A binder to this site on the DUF167 domain-containing protein had to satisfy two kinds of chemistry at once. A helix presented long, positively charged side chains, while right beside them lay a hydrophobic patch of phenylalanine, proline and valine, with the end of the chain nearby.

Target sequence: MKSINVKVSHGKGGISEEEGFIRVHTMEPRENNRANIDVKRQISKYYQVPFTCIRIISGQRSKNKIVEIDL

Starting antibody Fv: VH: EVQLQESGPSLVKPSQTLSLTCSVTGDSISNNNWSWIRKFPGNKLEYMGYIYADGDTYYHPSLKSRISITRDTSKNQYYLQLNSVTTEDTATYYCARLGNGYWGQGTSVTVSS VL: DIVLTQSPATLSVTPGDSVSLSCRASQSILDQLHWYQQKSHESPRLLIKYADERMSGIPSRFSGSGSGTDFTLSINSVETEDFGMYFCQQAYSRPYTFGGGTKLEIK

Backbone model:
């Protein structure tokens, strides 16, 4: 189990690792959990683990999230 | 370029332990997930489990009581051990890094008296 | 476990035909579906990942579509080297599961 700090930005650009956090760009709106699903999808692809192994444990409605990865 | 190669016996007797080796070149097995998959006669594919970069393992629930996946990072190899085999374990066994589509060539194992 | 149902089981075609292979998931898996080709005595070859992302080196006659539960692999103008088995595989949740396959064979 690994926790990471995630900052979400609107736009194209995908995932980048920055000092102390991972930045995820999404084009999805924040409505109906769409941005959160896309953020989890990108993190899943980046770490090459199943989608259901990614959980947002803090910051569901925030650009600053804590994400748990079940390796 | 990442390459995987399975090795081990082609014939194992029922009730014995099947042991296979995957030799990896082109990347360290300390990175990412490393899987074992098997293909039964009749073309059915079954995901068996993996070992992750930190050494943690995941096993298919139906195999959990008799499967072990281990590694030797100094040899860049990871291993499958399947205990108490039956003829139903007859299959072609593949090692793989699924996320990138890297598969070994496969090794055929027959479980027979 | 997520069940993937592929249809048809066998598809007999003449080179030059265009075909569609179906994969249906027992629950929504978003776009977390990969397509493999496997020819006799070869290992699986990843064609399409994440429903529609063609892998580098895969001919443009292969394309994937779908999301949720219904997925399609399309082959425009089948060539003789395309005959073999095609499998879908879900990457949504553990354990990873594969479909039963579609055999693409010469008519």
């Amino acid at each position: 189990m690994k926790s990471i700090n995630v900052k979400v930005s609107h736009g194209k650009g995908g995932i980048s690792e920055e000092e102390g956090f991972i930045r995820v760009h999404t084009m999805e709106p924040r409505e109906n959990n769409r941005a959160n699903i896309d953020v989890k999808r990108q993190i899943s692809k980046y770490y090459q683990v199943p989608f259901t192994c990614i959980r947002i444990i803090s910051g569901q409605r925030s650009k600053n999230k804590i994400v748990e990865i079940d390796l | 370029e990442v390459q995987l190669q399975e090795s081990g016996p082609s014939l194992v007797k029922p009730s014995q332990t099947l042991s296979l080796t995957c030799s990896v070149t082109g990347d360290s097995i300390s990175n990412n997930n490393w899987s074992w998959i098997r293909k039964f006669p009749g073309n059915k594919l079954e995901y068996m489990g993996y070992i992750y970069a930190d050494g943690d393992t995941y096993y298919h629930p139906s195999l959990k009581s008799r499967i072990s996946i281990t590694r030797d990072t100094s040899k860049n190899q990871y291993y499958l051990q399947l205990n108490s085999v039956t003829t139903e374990d007859t299959a072609t066994y593949y090692c793989a890094r699924l996320g990138n589509g890297y598969w070994g060539q496969g090794t055929s194992v027959t479980v027979s008296s | 476990d997520i069940v993937l149902t592929q249809s048809p089981a066998t598809l007999s075609v003449t080179p030059g035909d265009s075909v569609s292979l179906s994969c249906r998931a027992s629950q929504s898996i978003l776009d977390q579906l990969h397509w493999y080709q496997q020819k006799s005595h070869e290992s699986p070859r990843l064609l399409i990942k994440y429903a529609d992302e063609r892998m580098s080196g895969i001919p443009s006659r292969f394309s994937g579509s779908g999301s949720g539960t219904d997925f399609t692999l399309s082959i425009n103008s089948v060539e003789t080297e395309d005959f073999g088995m095609y499998f879908c595989q879900q990457a949504y949740s553990r354990p990873y599961t594969f479909g039963g396959g579609t055999k693409l064979e010469i008519k």

Every structure and every effect on binding described here was computed rather than measured. Binder residues are marked HC (heavy chain) or LC (light chain), and numbering is sequential along each chain.

In the starting model, LC D31 formed a salt bridge with target R41, and LC E53 with target R41 and K45. LC L30, Q32 and Y92 gathered around target F51, while LC R94 paired with target D70. HC N32 and N33 hydrogen-bonded to target Q48, and HC Y52 lay against the target's C-terminal L71. The best design at each stage served as the parent sequence for the next variant.

LC Q32W, in CDR-L1, was predicted to destabilize the complex severely. The glutamine had rested against target F51, but with tryptophan no reliable pose emerged. The indole may have been too bulky for the space beside the helix.

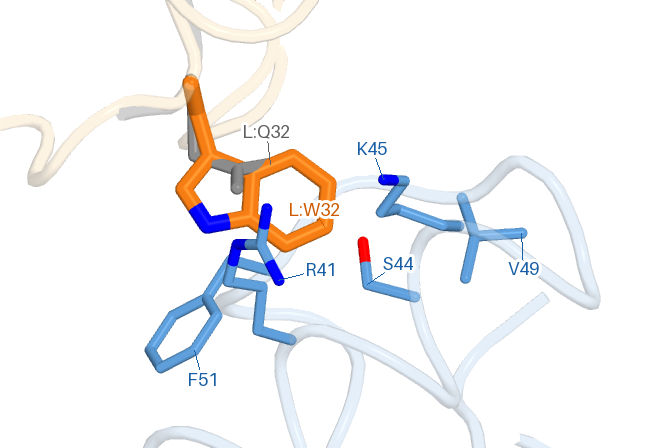
LC Q32W overlaid on the earlier pose near target R41, S44, K45 and F51, with the old side chain gray, the new one orange and target residues blue. Throughout, dashed lines are the polar contacts of just the one model drawn; the text goes by what most predictions agree on, which may be fewer bonds.

HC T57I, in CDR-H2, gave a poorer predicted binder. Neither side chain made lasting contact with the target, although neighboring HC D56 now lay against target L71. The contacts did not explain the loss.

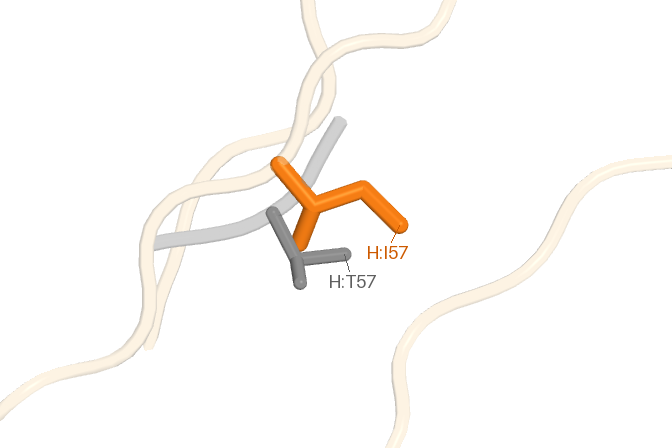
HC T57I, with no target residue close enough to be drawn.

HC D56S, one position earlier, was predicted to stabilize the complex. The aspartate had had no steady partner, and the serine only grazed target L71. Any benefit may have come from removing a negative charge near the target's acidic C-terminus. This variant became the parent sequence.

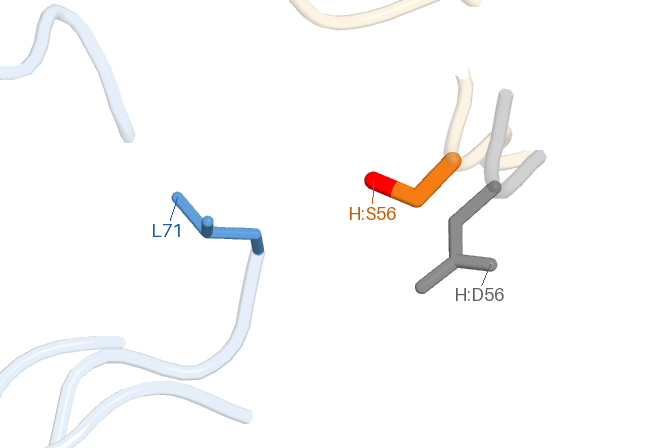
HC D56S beside target L71.

Combining HC Y52I, HC R97K and LC R94K produced a poorer predicted binder. HC Y52 had hydrogen-bonded to the backbone of target Y47 and touched target V49 and L71; isoleucine kept only L71. In CDR-H3, HC K97 lost the arginine's faint contact with target Q48. In CDR-L3, LC K94 still met target C53 but exchanged the salt bridge and backbone hydrogen bond to target D70 for a hydrogen bond to the target L71 backbone. Any of these losses could have contributed.

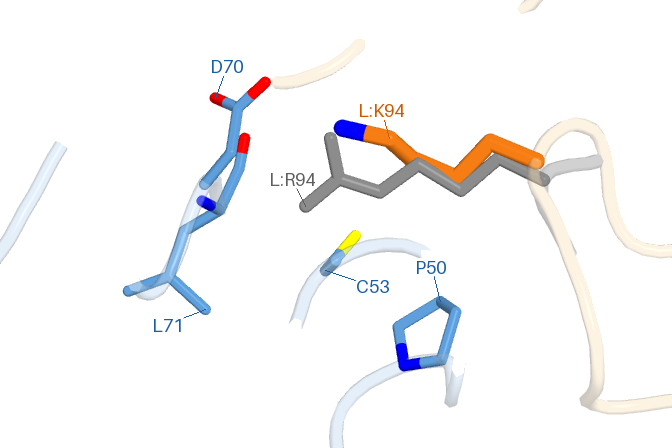
LC R94K near target P50, C53, D70 and L71.

HC N31S with LC Q32F yielded a better predicted binder. HC position 31, in CDR-H1, had no steady contact before or after. Where LC Q32 had met only target F51, phenylalanine also lay against target R41, S44 and K45, and LC D31 gained a salt bridge to target K45. A flat ring of this size plausibly suited both the target's phenyl ring and the aliphatic stems of its basic residues, though LC Q32F was not tested alone. Both changes were carried forward.

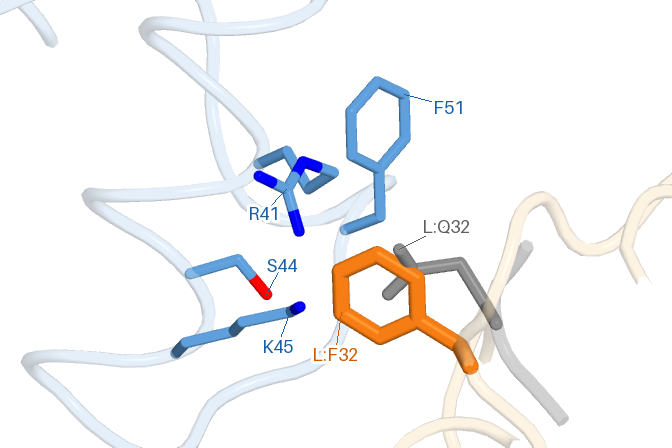
LC Q32F among target R41, S44, K45 and F51.

Together, HC S56T, LC D31F and LC Y92W were predicted to destabilize the complex, and the binder adopted a different pose. LC D31 had paired with target R41 and K45; the phenylalanine instead met target K2, S3, I4 and I69. LC Y92 had packed against target F51 and T52 and hydrogen-bonded to their backbone, whereas tryptophan lay by target E17, I22 and Y47. HC T56 left target L71 and hydrogen-bonded to target K45. The new contacts apparently did not make up for the lost anchors.

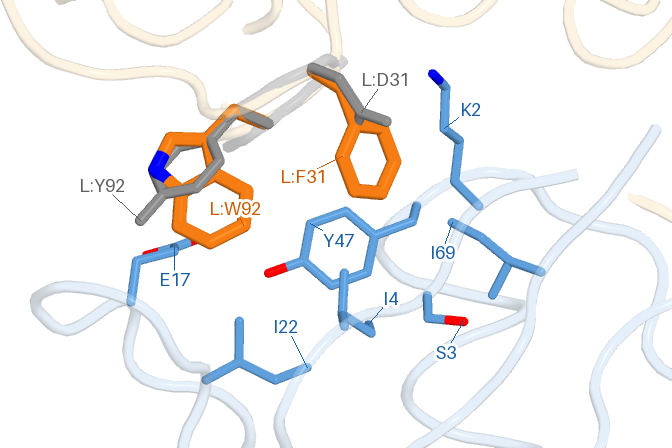
LC Y92W and D31F, with the old binder overlaid on the new pose, near target K2, S3, I4, E17, I22, Y47 and I69.

HC A53S, HC N100D and LC S93D left predicted stability essentially unchanged. The aspartate at LC 93 kept the serine's packing against target T52 and added a hydrogen bond to it. HC position 53 remained without a steady partner, and HC D100 lost a marginal contact with target Q48. The effects may have been small or offsetting, and the parent sequence was retained.

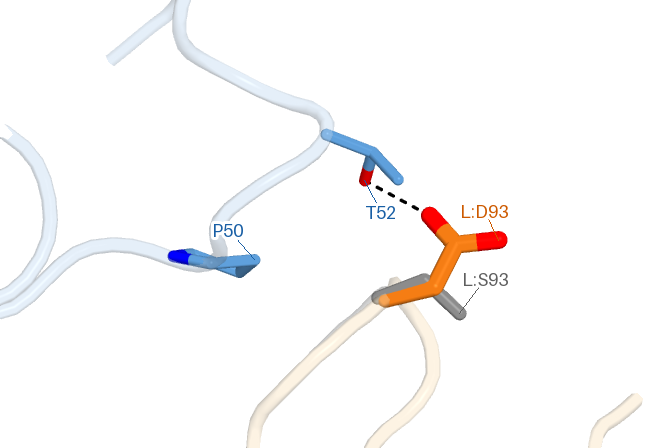
LC S93D near target P50 and T52.

The variant carrying HC T57I, LC S93D and LC R94S was a better predicted binder. LC D93 again hydrogen-bonded to target T52, and HC I57 again had no steady contact. LC S94 gave up the arginine's interactions with target C53 and D70 and merely brushed target P50. Elsewhere, HC S56 settled against target L71, while HC Y52 lost its hydrogen bond to the target Y47 backbone. The salt bridge to target D70 thus appeared dispensable, as solvent-exposed ion pairs often are. No single change could be credited, and all three entered the parent sequence.

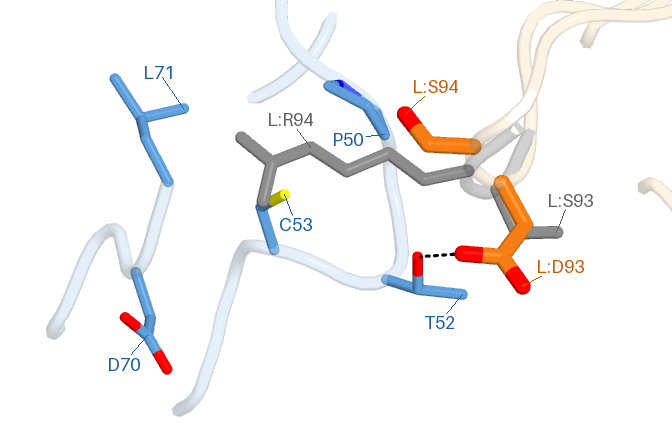
LC R94S and S93D near target P50, T52, C53, D70 and L71.

HC D54S, in CDR-H2, made no appreciable difference to predicted binding. Aspartate and serine both only skimmed target L71, suggesting a tolerant position at the rim. The change was not kept.

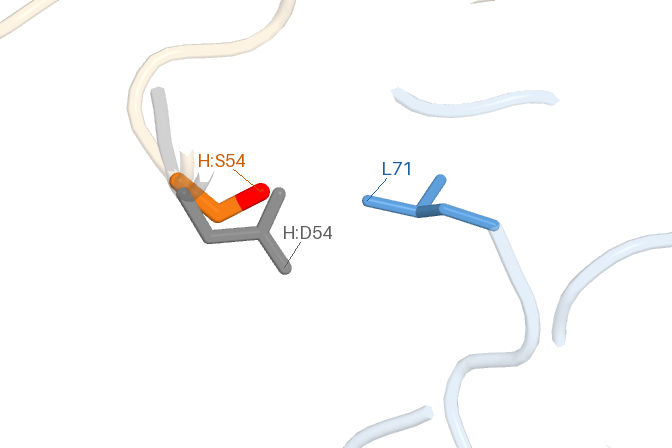
HC D54S beside target L71.

LC L30N paired with LC F32Y was predicted to destabilize the complex. Leucine had packed against target R41 and F51, while asparagine offered only a hydrogen bond to R41. Tyrosine retained packing with target K45 and F51 but now met target S44 and the R41 backbone through hydrogen bonds. Polar groups must shed water to form such bonds, which may have made them a poor trade for nonpolar contact.

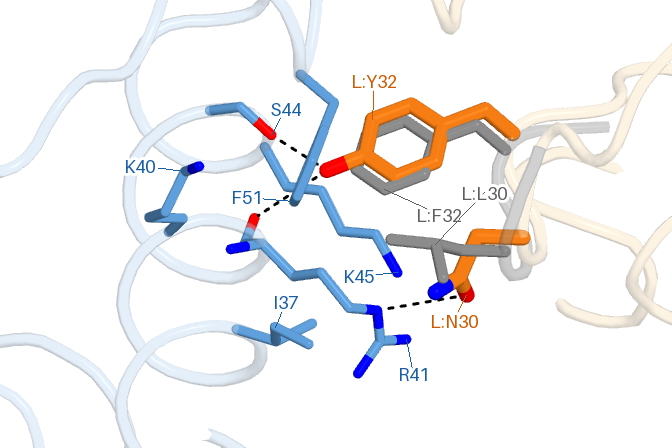
LC F32Y and L30N near target I37, R41, S44, K45 and F51.

A much poorer predicted binder resulted from HC L98I, HC G99N and LC D31F. Both CDR-H3 positions stayed in marginal contact with target Q48. LC F31 lay against target R41 but could not replace the aspartate's two salt bridges, and LC F32 lost contact with target K45, although LC E53 gained a salt bridge to that lysine. Lost charge pairing was a likely cause, but replacing glycine could also have strained the loop.

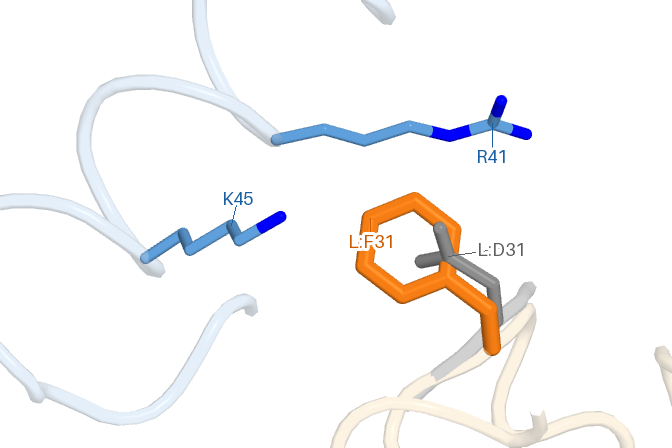
LC D31F beside target R41 and K45.

With HC S56K, predicted binding stayed about level. Serine had rested against target L71, whereas lysine only brushed target M1 and L71. A positive charge here seemed to offer no advantage, and the serine stayed.

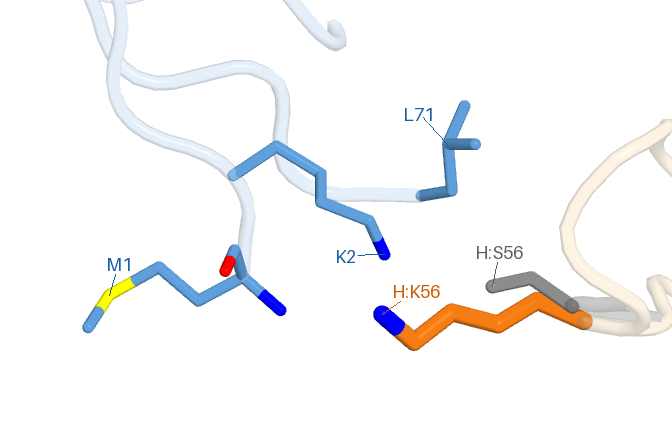
HC S56K near target M1, K2 and L71.

LC F32M, A91F and Y96R were together predicted to destabilize the complex greatly. Methionine kept target R41 and F51 but lost S44 and K45. In CDR-L3, the alanine had lightly touched target P50 and F51, while its bulky replacement met target Q48 and V49. Arginine only grazed target Q48 and P50, where tyrosine had packed against the proline. LC E53 again paired with target K45, but the fit around the hydrophobic patch had probably deteriorated.

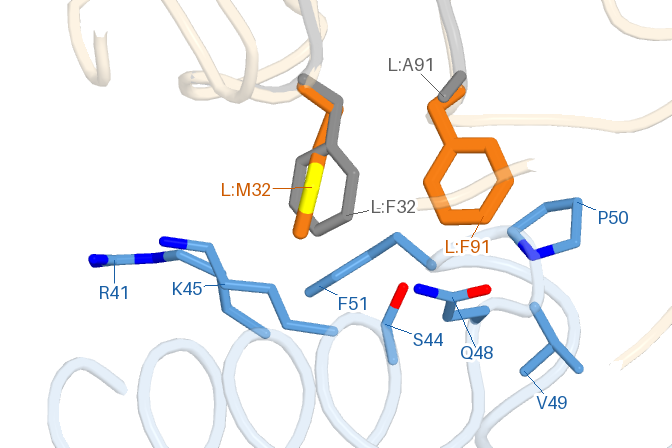
LC F32M and A91F near target R41, S44, K45, Q48, V49, P50 and F51.

LC F32S with LC Y92K made a far poorer predicted binder, for which no dependable pose was found. Both aromatic rings had packed against target F51, and a small hydroxyl group and a flexible cation were unlikely substitutes.

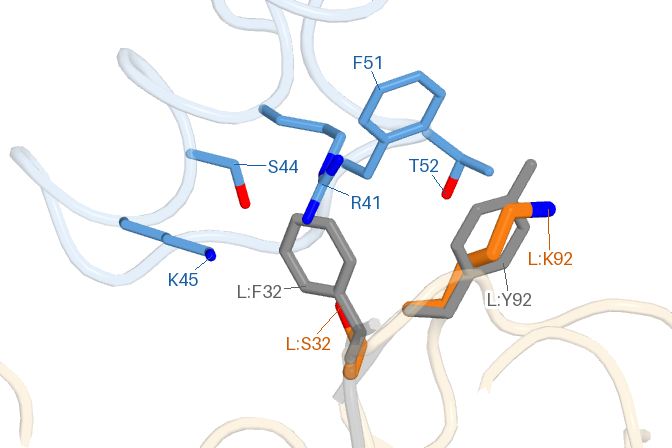
LC Y92K and F32S near target R41, S44, K45, F51 and T52.

HC N33D, HC G99F and LC F32Y were predicted to cause a large loss of stability, and the pose was again uncertain. HC N33 had hydrogen-bonded to the backbone of target Y47 and Q48, and aspartate lacks its amide donor. Phenylalanine added bulk where HC G99 had just reached target Q48, and tyrosine added a hydroxyl to the ring facing the target helix. Their separate effects could not be resolved.

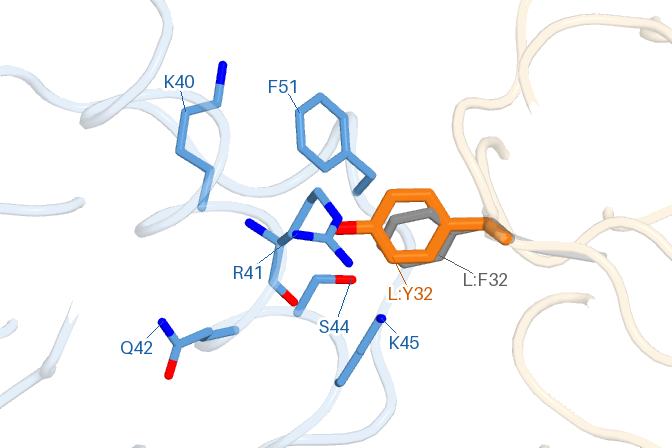
LC F32Y overlaid on the earlier pose near target R41, S44, K45 and F51.

LC F32L combined with LC D93W was a much poorer predicted binder. Leucine held target K45 and F51 but no longer reached R41 or S44. Tryptophan still lay against target T52, without the aspartate's hydrogen bond. Hydrophobicity alone seemed insufficient to replace what was lost.

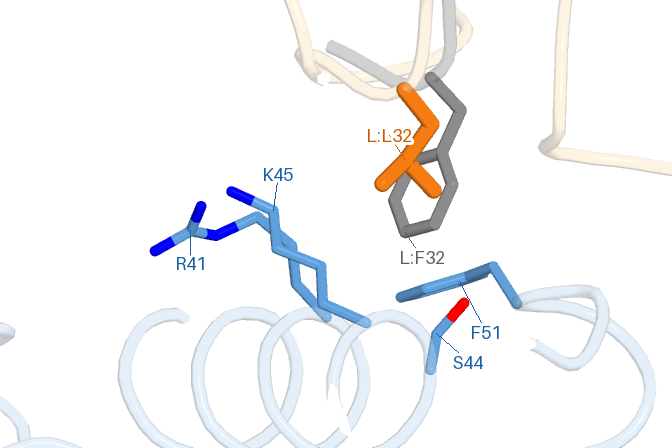
LC F32L among target R41, S44, K45 and F51.

The best design overall carried HC N31S, D56S and T57I with LC Q32F, S93D and R94S. It was a far better predicted binder than the starting antibody, and its interface was modelled with confidence.

Final sequence: VH: EVQLQESGPSLVKPSQTLSLTCSVTGDSISSNNWSWIRKFPGNKLEYMGYIYADGSIYYHPSLKSRISITRDTSKNQYYLQLNSVTTEDTATYYCARLGNGYWGQGTSVTVSS VL: DIVLTQSPATLSVTPGDSVSLSCRASQSILDFLHWYQQKSHESPRLLIKYADERMSGIPSRFSGSGSGTDFTLSINSVETEDFGMYFCQQAYDSPYTFGGGTKLEIK

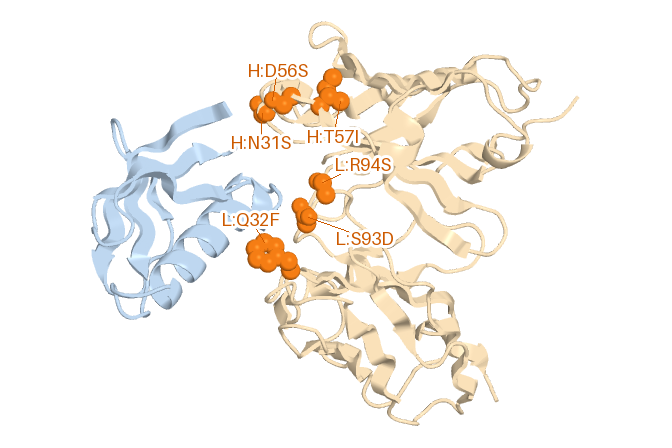
The final complex, with the target pale blue, the binder pale orange and side chains that differ from the start shown as orange spheres.

The predictions favored an interface centered on target F51 and the adjoining helix. They preferred phenylalanine at LC 32, spanning target R41, S44, K45 and F51, with leucine at LC 30 and an aspartate at LC 31 to pair with both basic residues. LC Y50 covered target K45, LC Y92 engaged target F51 and T52 through packing and backbone hydrogen bonds, and LC Y96 covered target P50. Aspartate at LC 93 and serine at LC 94 belonged to the best combination, though neither was isolated. On the heavy chain, the favored design kept an amide at HC 33 for the backbone of target Y47 and Q48, a tyrosine at HC 52 against target V49, P50 and L71, and serine rather than aspartate at HC 56.

Tryptophan at LC 32 was the clearest thing to avoid. With less certainty, because they came in combinations, the predictions also disfavored other replacements of that phenylalanine, removal of the LC 31 charge, loss of the tyrosines at HC 52, LC 92 or LC 96, and added bulk at HC 99 or LC 91.